# Editing a nanobody against a Bacillus carrier domain-containing protein

The target was a carrier domain-containing protein from Bacillus.

Target sequence: MTMDATPYDRFIKTIAFFSFINQNVTYINLLERSRGMNELTLTEVEEKIVQLVMNKLSLNEQPGRDDSLKALGLNSVQIVSFVISLEDTFHIAFEDEELHPDHFRTLDRLFTLVKNKLTKTL

Starting nanobody, numbered sequentially along the chain: QVKLQESGGGLVQPGGSLRLSCASSVPIFSIRSMGWYRQAPGKQRELVAGIIRGRLILYADSVKGRFTISRDDAKNTVFLQMNSLTTEDTAVYYCNANLRRRGSSEKYWGQGTQVTVSS

The predicted pose of the binder on its target:
């Protein structure tokens, strides 16, 4: 086994396991139900993407739509984890051919990628 | 093979309401996403509202606050409640469903229902 996640990550996985098989299953289900469905417009999708980018890159202010995200720190390693964040946030699954590096160069390109995928998913 | 049947379209005055229904031939809990698109004469088909499995609802900016998408799993039906209609809402409305299998997806469309908003 390779170098594992942090002790915190292991703790969270242990809680999830107990929640799956034991007395926390109902509580977790209730939490998920109480959150309800997320409702977004296409404009709000862009706002969510900006939030994810700023969190990923620890930015204090929003980049311009055409600013290089690579110059702001979004390298190839971080793109992999960022894609996972997008898939979790928007409940989508990208195909490998949809993940061309050009899509991650700027916010504008990233907005287009995600909105097109949401439309294709629907 | 999934079959989708829209209903509830018609003629309505501006400010009025309509409720569209889309009945599915298969249980909708097994469908990854369902939604409504519309196409006005001379325009491209556009997303109106959709529900993605995992509880995400999307609306076009132009319909937010006026239209509500919902689903009834027991009836295998998705609804679009349309309030405060304007002439710009005149279009053929299409229900769609997207099934996802591992590594693939299949998209199905209904025949469409006409909505006409005219005084």
């Amino acid at each position: 086994m390779t170098m594992d996640a942090t002790p915190y990550d292991r703790f969270i996985k242990t809680i999830a396991f107990f929640s799956f098989i034991n007395q926390n299953v109902t509580y977790i289900n209730l939490l998920e139900r109480s959150r309800g469905m997320n409702e977004l417009t296409l404009t709000e999708v862009e706002e969510k993407i900006v939030q994810l980018v700023m969190n990923k890159l620890s930015l204090n202010e929003q980049p311009g739509r055409d600013d290089s995200l690579k110059a702001l720190g979004l390298n190839s390693v971080q793109i992999v984890s960022f894609v996972i964040s997008l898939e979790d946030t928007f409940h989508i699954a990208f195909e490998d051919e949809e993940l061309h590096p050009d899509h991650f160069r700027t916010l504008d390109r990233l907005f287009t990628l995600v909105k097109n995928k949401l439309t294709k998913t629907l | 093979q999934v079959k989708l049947q829209e209903s509830g379209g018609g003629l309505v005055q501006p400010g009025g309401s309509l409720r569209l229904s889309c009945a599915s031939s298969v249980p909708i809990f097994s469908i990854r996403s369902m939604g409504w698109y519309r196409q006005a004469p001379g325009k491209q088909r556009e997303l109106v509202a959709g529900i993605i499995r995992g509880r995400l609802i999307l609306y076009a900016d132009s319909v937010k606050g006026r239209f509500t998408i919902s689903r009834d799993d027991a009836k295998n039906t998705v609804f679009l409640q349309m309030n405060s209609l304007t002439t710009e809402d005149t279009a053929v409305y299409y229900c769609n469903a997207n099934l996802r299998r591992r590594g693939s997806s299949e998209k199905y469309w209904g025949q469409g229902t006409q909505v006409t908003v005219s005084s």

All structures and outcomes described here were computed, and none was measured in an experiment.

## Round 1: G50Y

Binder G50, in CDR2, lay in slight contact with L122, the last residue of the target chain. Replacing it with tyrosine was predicted to be strongly deleterious, and the starting design remained the reference. The variant had no reliable pose, so its contacts could not be read. The space beside the target's C-terminus was probably too tight for an aromatic ring.

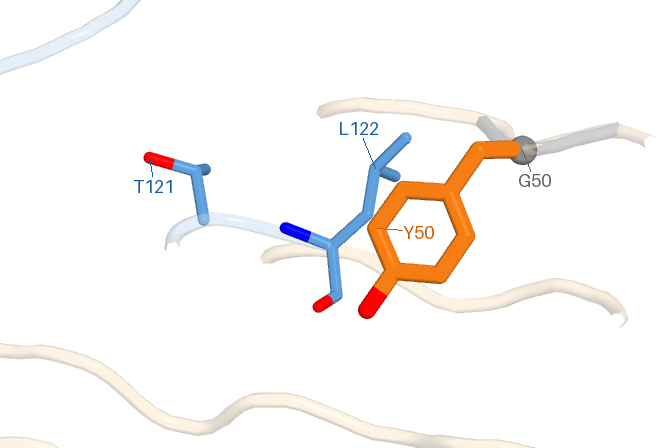
G50Y near target T121 and L122, with the variant laid onto the earlier design's pose, the old residue in gray, the new one in orange and target residues in blue. Here and below, any dashes link polar atoms that lie close in one sampled model; only those that persist from model to model count as bonds in the text.

## Round 2: R55K and S104I

In CDR2, binder R55 shared a backbone hydrogen bond with target N38, while S104 in CDR3 had no lasting target contact. The pair of edits was computed to be favorable, and the variant became the reference.

K55 kept the backbone bond and packed against target H91, whereas I104 stayed off the interface. Binder R100 gained a salt bridge to target E95, although binder R32 and K107 lost hydrogen bonds to the backbones of target H91 and K120, respectively. The new packing and charge pairing may have outweighed those losses, but neither edit could be credited alone.

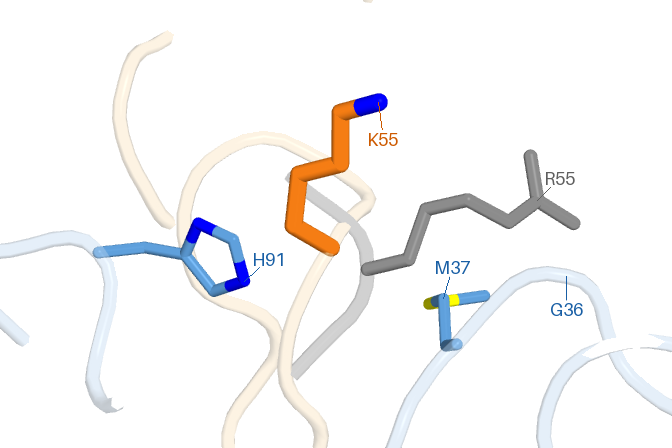
R55K beside target G36, M37 and H91.

## Round 3: R32K

Binder R32, in CDR1, only grazed target K120 and T121. With lysine there, predicted binding was stronger, and the edit was carried into the reference.

K32 itself made no persistent contact, but new packing appeared elsewhere: binder I52 against target L118, R53 against target T121, and N98 against target L122. The benefit was probably indirect, with the smaller cation letting nearby residues settle onto the target's C-terminal segment.

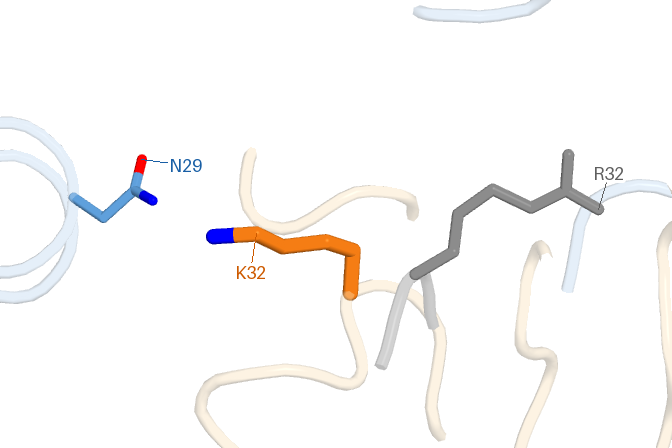
R32K with target N29, the old binder laid onto the new pose.

## Round 4: K55N and K107F

Binder K55 rested against target H91. K107, in CDR3, hydrogen-bonded to the backbone of target T119, K120 and L122 and also packed against K120. Together, the edits were computed to be highly unfavorable, leaving the reference unchanged.

No dependable pose emerged. Phenylalanine cannot donate the side-chain hydrogen bonds of lysine, and asparagine has less aliphatic surface to offer target H91, so either edit could have contributed.

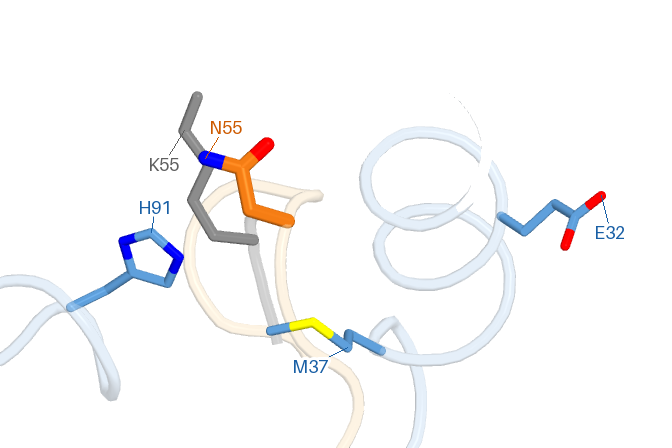
K55N with target E32, M37 and H91.

## Round 5: F29L and N96V

Binder F29, in CDR1, had no regular contact with the target, and N96, in CDR3, just brushed target L122. The combination was predicted to be roughly neutral and was not adopted. L29 likewise stayed clear of the target, and V96 touched L122 only lightly. Both positions appeared to contribute little directly and to tolerate these modest hydrophobic replacements.

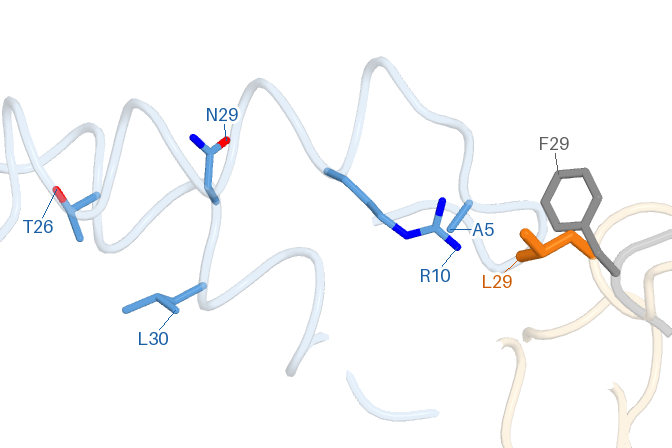
F29L with target A5, R10, T26, N29 and L30.

## Round 6: K55Y

Binder K55, which lay against target H91, was changed to tyrosine. Predicted binding was much weaker, and the reference kept its lysine.

Y55 still packed on target H91 and formed a backbone hydrogen bond with target N38, while binder L58 gained contact with target L122. However, binder I52 lost target L118, and binder R53 lost target T121. A rigid ring may have shifted CDR2 in a way that the flexible lysine did not.

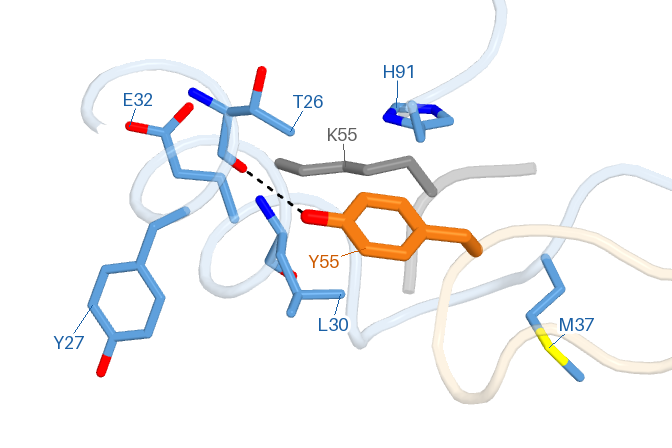
K55Y among target T26, Y27, L30, E32, M37 and H91.

## Round 7: N98S and K107F

Binder N98, in CDR3, hydrogen-bonded to the backbone of target K120 and T121 and packed against L122. Binder K107 bonded to the backbone of target T119, K120 and L122. The two edits were predicted to be severely deleterious and were discarded.

S98 retained only the bond to target T121, and F107 packed against target K120 and T121 without hydrogen bonding. Binder N96 gained packing on target L122, but S33 and R53 lost their contacts with target T121, and D61 its packing on target T43. Nonpolar contact seemed a poor substitute for donors facing exposed backbone carbonyls, though the two edits were not separated.

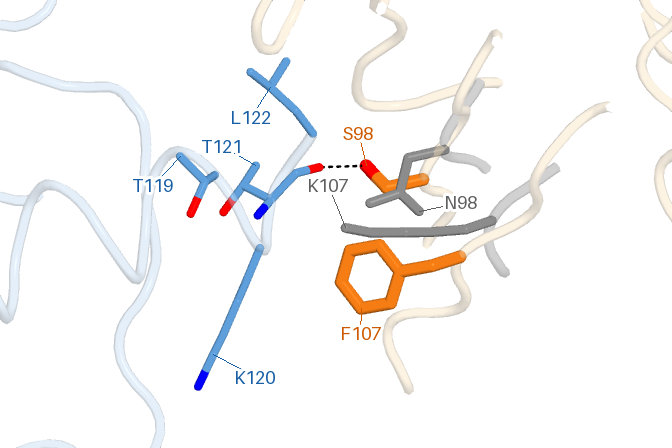
K107F and N98S beside target T119, K120, T121 and L122.

## Round 8: I52V and N96Y

Binder I52, in CDR2, packed against target L118, T121 and L122, while N96 made marginal contact with target L122. This variant was computed to be very unfavorable, so the reference stood.

The shorter V52 no longer reached target L118. Y96 packed on target L122 and bonded to its backbone, but binder K107 lost its bond to target T119. Reduced hydrophobic contact, crowding by the tyrosine, or both could have been responsible.

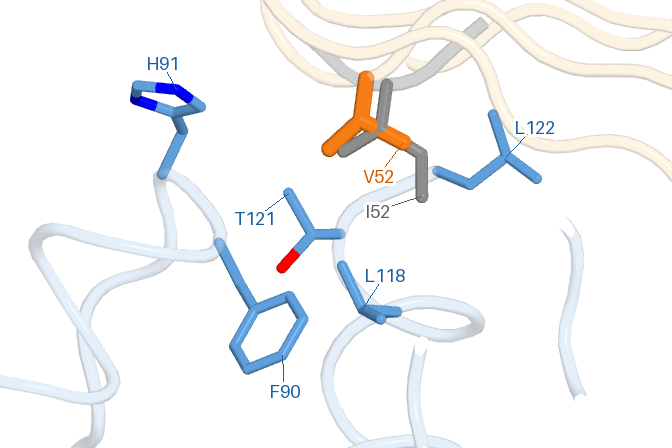
I52V with target F90, H91, L118, T121 and L122.

## Round 9: G54E

Binder G54, in CDR2, touched target M37 only faintly. Glutamate at this position weakened predicted binding and was not retained.

E54 came no closer to a firm contact with target M37. Binder N96 gained a backbone-directed hydrogen bond to target L122, but the three packing contacts acquired in round 3 disappeared. The loop may have relied on backbone angles that glycine adopts more easily than other residues.

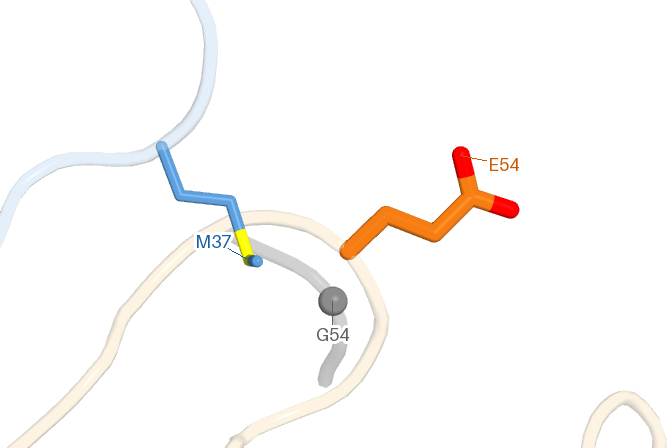
G54E next to target M37.

## Round 10: F29G and N96H

Binder F29 lacked a stable target contact, and N96 sat at the edge of target L122. The paired edits were predicted to be deleterious, and the reference was kept.

G29 remained off the interface. H96 bonded to the backbone of target L122, while binder K107 lost its bonds to target T119 and L122. As in round 8, a ring at position 96 may have displaced the lysine, although glycine at position 29 could also have loosened CDR1.

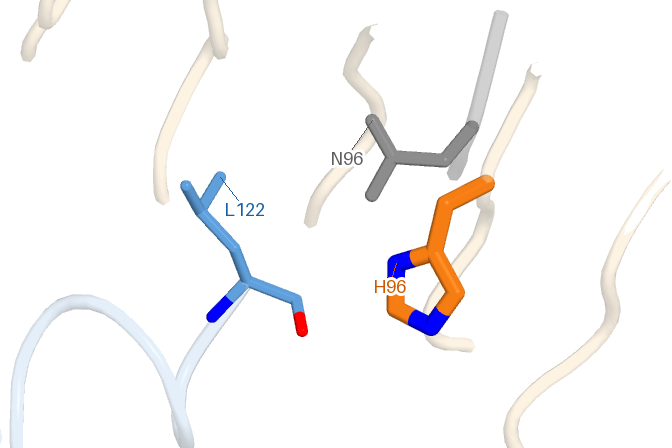
N96H beside target L122.

## Round 11: K55H

Histidine replaced binder K55, the residue packed against target H91. The edit was computed to be unfavorable and was dropped.

H55 preserved that packing and made a backbone hydrogen bond with target N38, and binder N96 bonded to the backbone of target L122. The three contacts gained in round 3 were again lost. Together with K55Y, this suggested that position 55 suited a flexible chain better than a ring, even when the local contact survived.

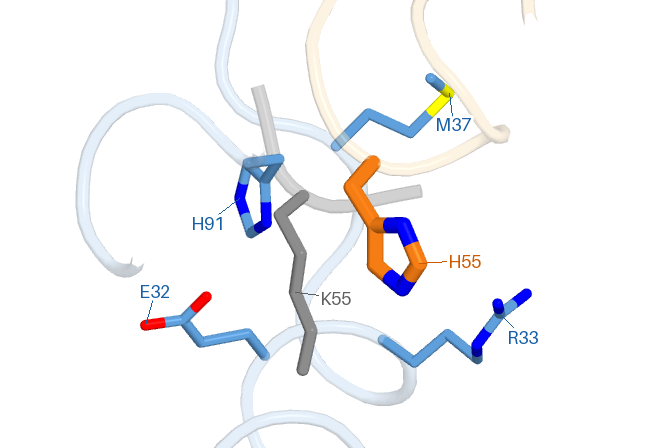
K55H with target E32, R33, M37 and H91.

## Round 12: L56I and N98T

Binder L56, in CDR2, packed against target N38, L40 and F90. N98 bonded to the backbone of target K120 and T121 and contacted L122. Predicted binding fell sharply with the two edits, and neither was carried forward.

I56 kept target F90 and gained H91, but lost N38 and L40. T98 only skimmed target T121 and L122, and binder K107 lost its bond to target T119. Both new side chains branch close to the backbone, which may have denied them the reach of the originals; their separate effects were unresolved.

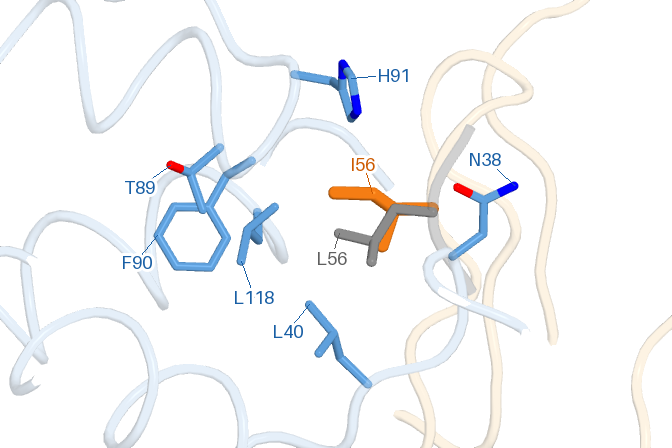
L56I among target N38, L40, T89, F90, H91 and L118.

## Round 13: G50S and G54S

Binder G50 and G54 made slight contact with target L122 and M37, respectively. Changing both to serine was predicted to be strongly deleterious, and the reference retained its glycines.

S50 had no lasting contact, and S54 still only brushed target M37. Binder L47 moved from target L122 to L42, I52 also lost L122, and S33 lost its bond to target T121. Binder K32 came near the like charges of target K117 and K120. Even small side chains at one or both sites seemed to unseat the target's C-terminus.

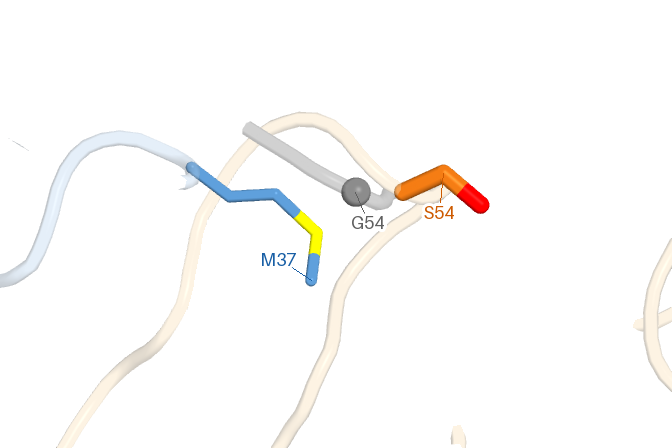
G54S next to target M37.

## Round 14: R53N

Binder R53, in CDR2, packed against target T121. Asparagine was predicted to be beneficial, and this variant became the reference.

N53 exchanged that packing for a hydrogen bond to the backbone of target H91, in a loop. A short amide probably suited this exposed backbone, making a directional contact with less loss of flexibility than a long arginine would incur.

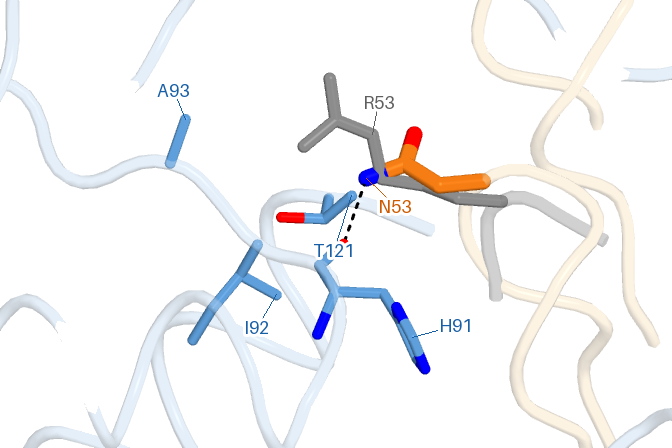
R53N with target H91, I92, A93 and T121.

## Round 15: S33H

Binder S33, in CDR1, hydrogen-bonded to the backbone of target T121. With histidine in its place, predicted binding was weaker, so the reference did not change.

H33 packed against target T121 instead of bonding to it. Binder I52 lost its contact with target T121, N53 its bond to target H91, and L58 its packing on target T41. The site appeared to need a small polar group, with the larger ring disturbing CDR2.

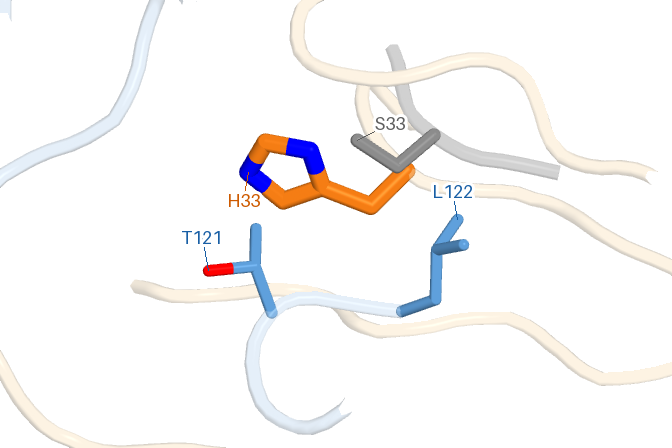
S33H beside target T121 and L122.

## Round 16: G54T and N98D

Binder G54 lay lightly against target M37, while N98 bonded to the backbone of target K120 and T121 and packed on T121 and L122. The combination was computed to be highly unfavorable and was rejected.

T54 had no steady contact, and D98 only grazed target K120, T121 and L122. The salt bridge from binder R100 to target E95 was lost, as was the bond from binder K107 to target T119. Aspartate lacks the amide's donor hydrogens and would be a poor partner for backbone carbonyls, but the loss of glycine may also have mattered.

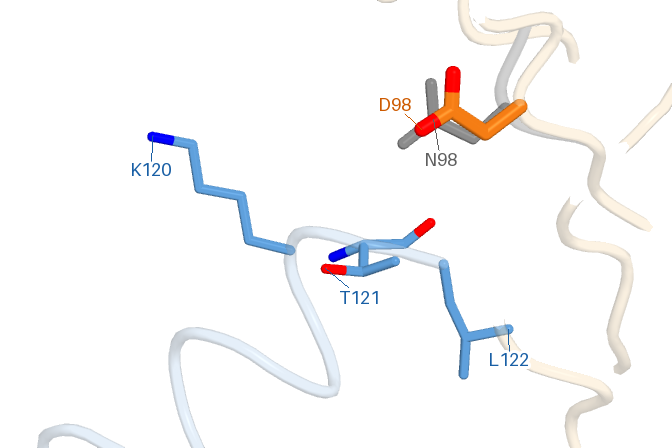
N98D beside target K120, T121 and L122.

## The best design and what the target favored

The best design was the reference from round 14, carrying R32K, R53N, R55K and S104I. Its modelled interface was confident, and its predicted binding was much stronger than that of the starting nanobody.

Final sequence: QVKLQESGGGLVQPGGSLRLSCASSVPIFSIKSMGWYRQAPGKQRELVAGIINGKLILYADSVKGRFTISRDDAKNTVFLQMNSLTTEDTAVYYCNANLRRRGISEKYWGQGTQVTVSS

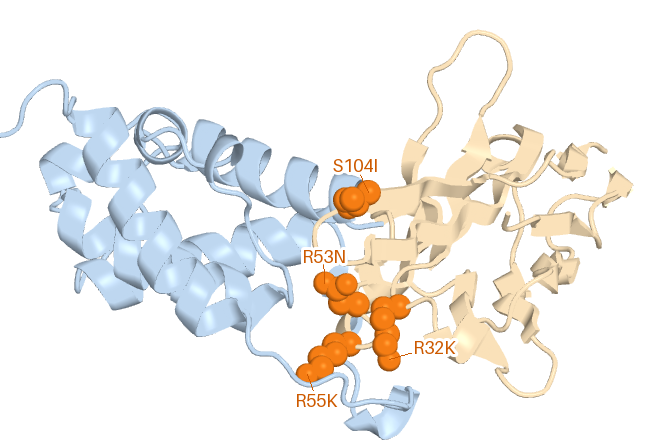
The whole final complex, with the target in pale blue, the binder in pale orange and the side chains that differ from the start as orange spheres.

The predictions favored a binder that held two main parts of the target. Along target N38 to L42, binder I57 and Y59 paired backbone to backbone, flanked by hydrophobic packing from L56 and L58. Framework D61 bonded to target T41 and T43, and framework K64 paired with target E44. At the target's C-terminus, the models favored hydrogen-bond donors at binder S33, N98 and K107, with aliphatic L47 and I52 packed against target L122 and I52 also reaching L118.

Between these regions, the preferred design placed a short amide at binder position 53 and a flexible lysine at 55 against target H91, with binder R100 opposite target E95. Lysine was favored over arginine at position 32, apparently indirectly.

The predictions argued against tyrosine at binder position 50, glutamate at 54, and rings at 33 or 55. On the less direct evidence of paired edits, they also favored keeping both CDR2 glycines, I52, L56, N98 and K107, and avoiding rings at 96. New contacts at an edited residue generally did not help predicted binding when the surrounding hold on the target's C-terminus was lost.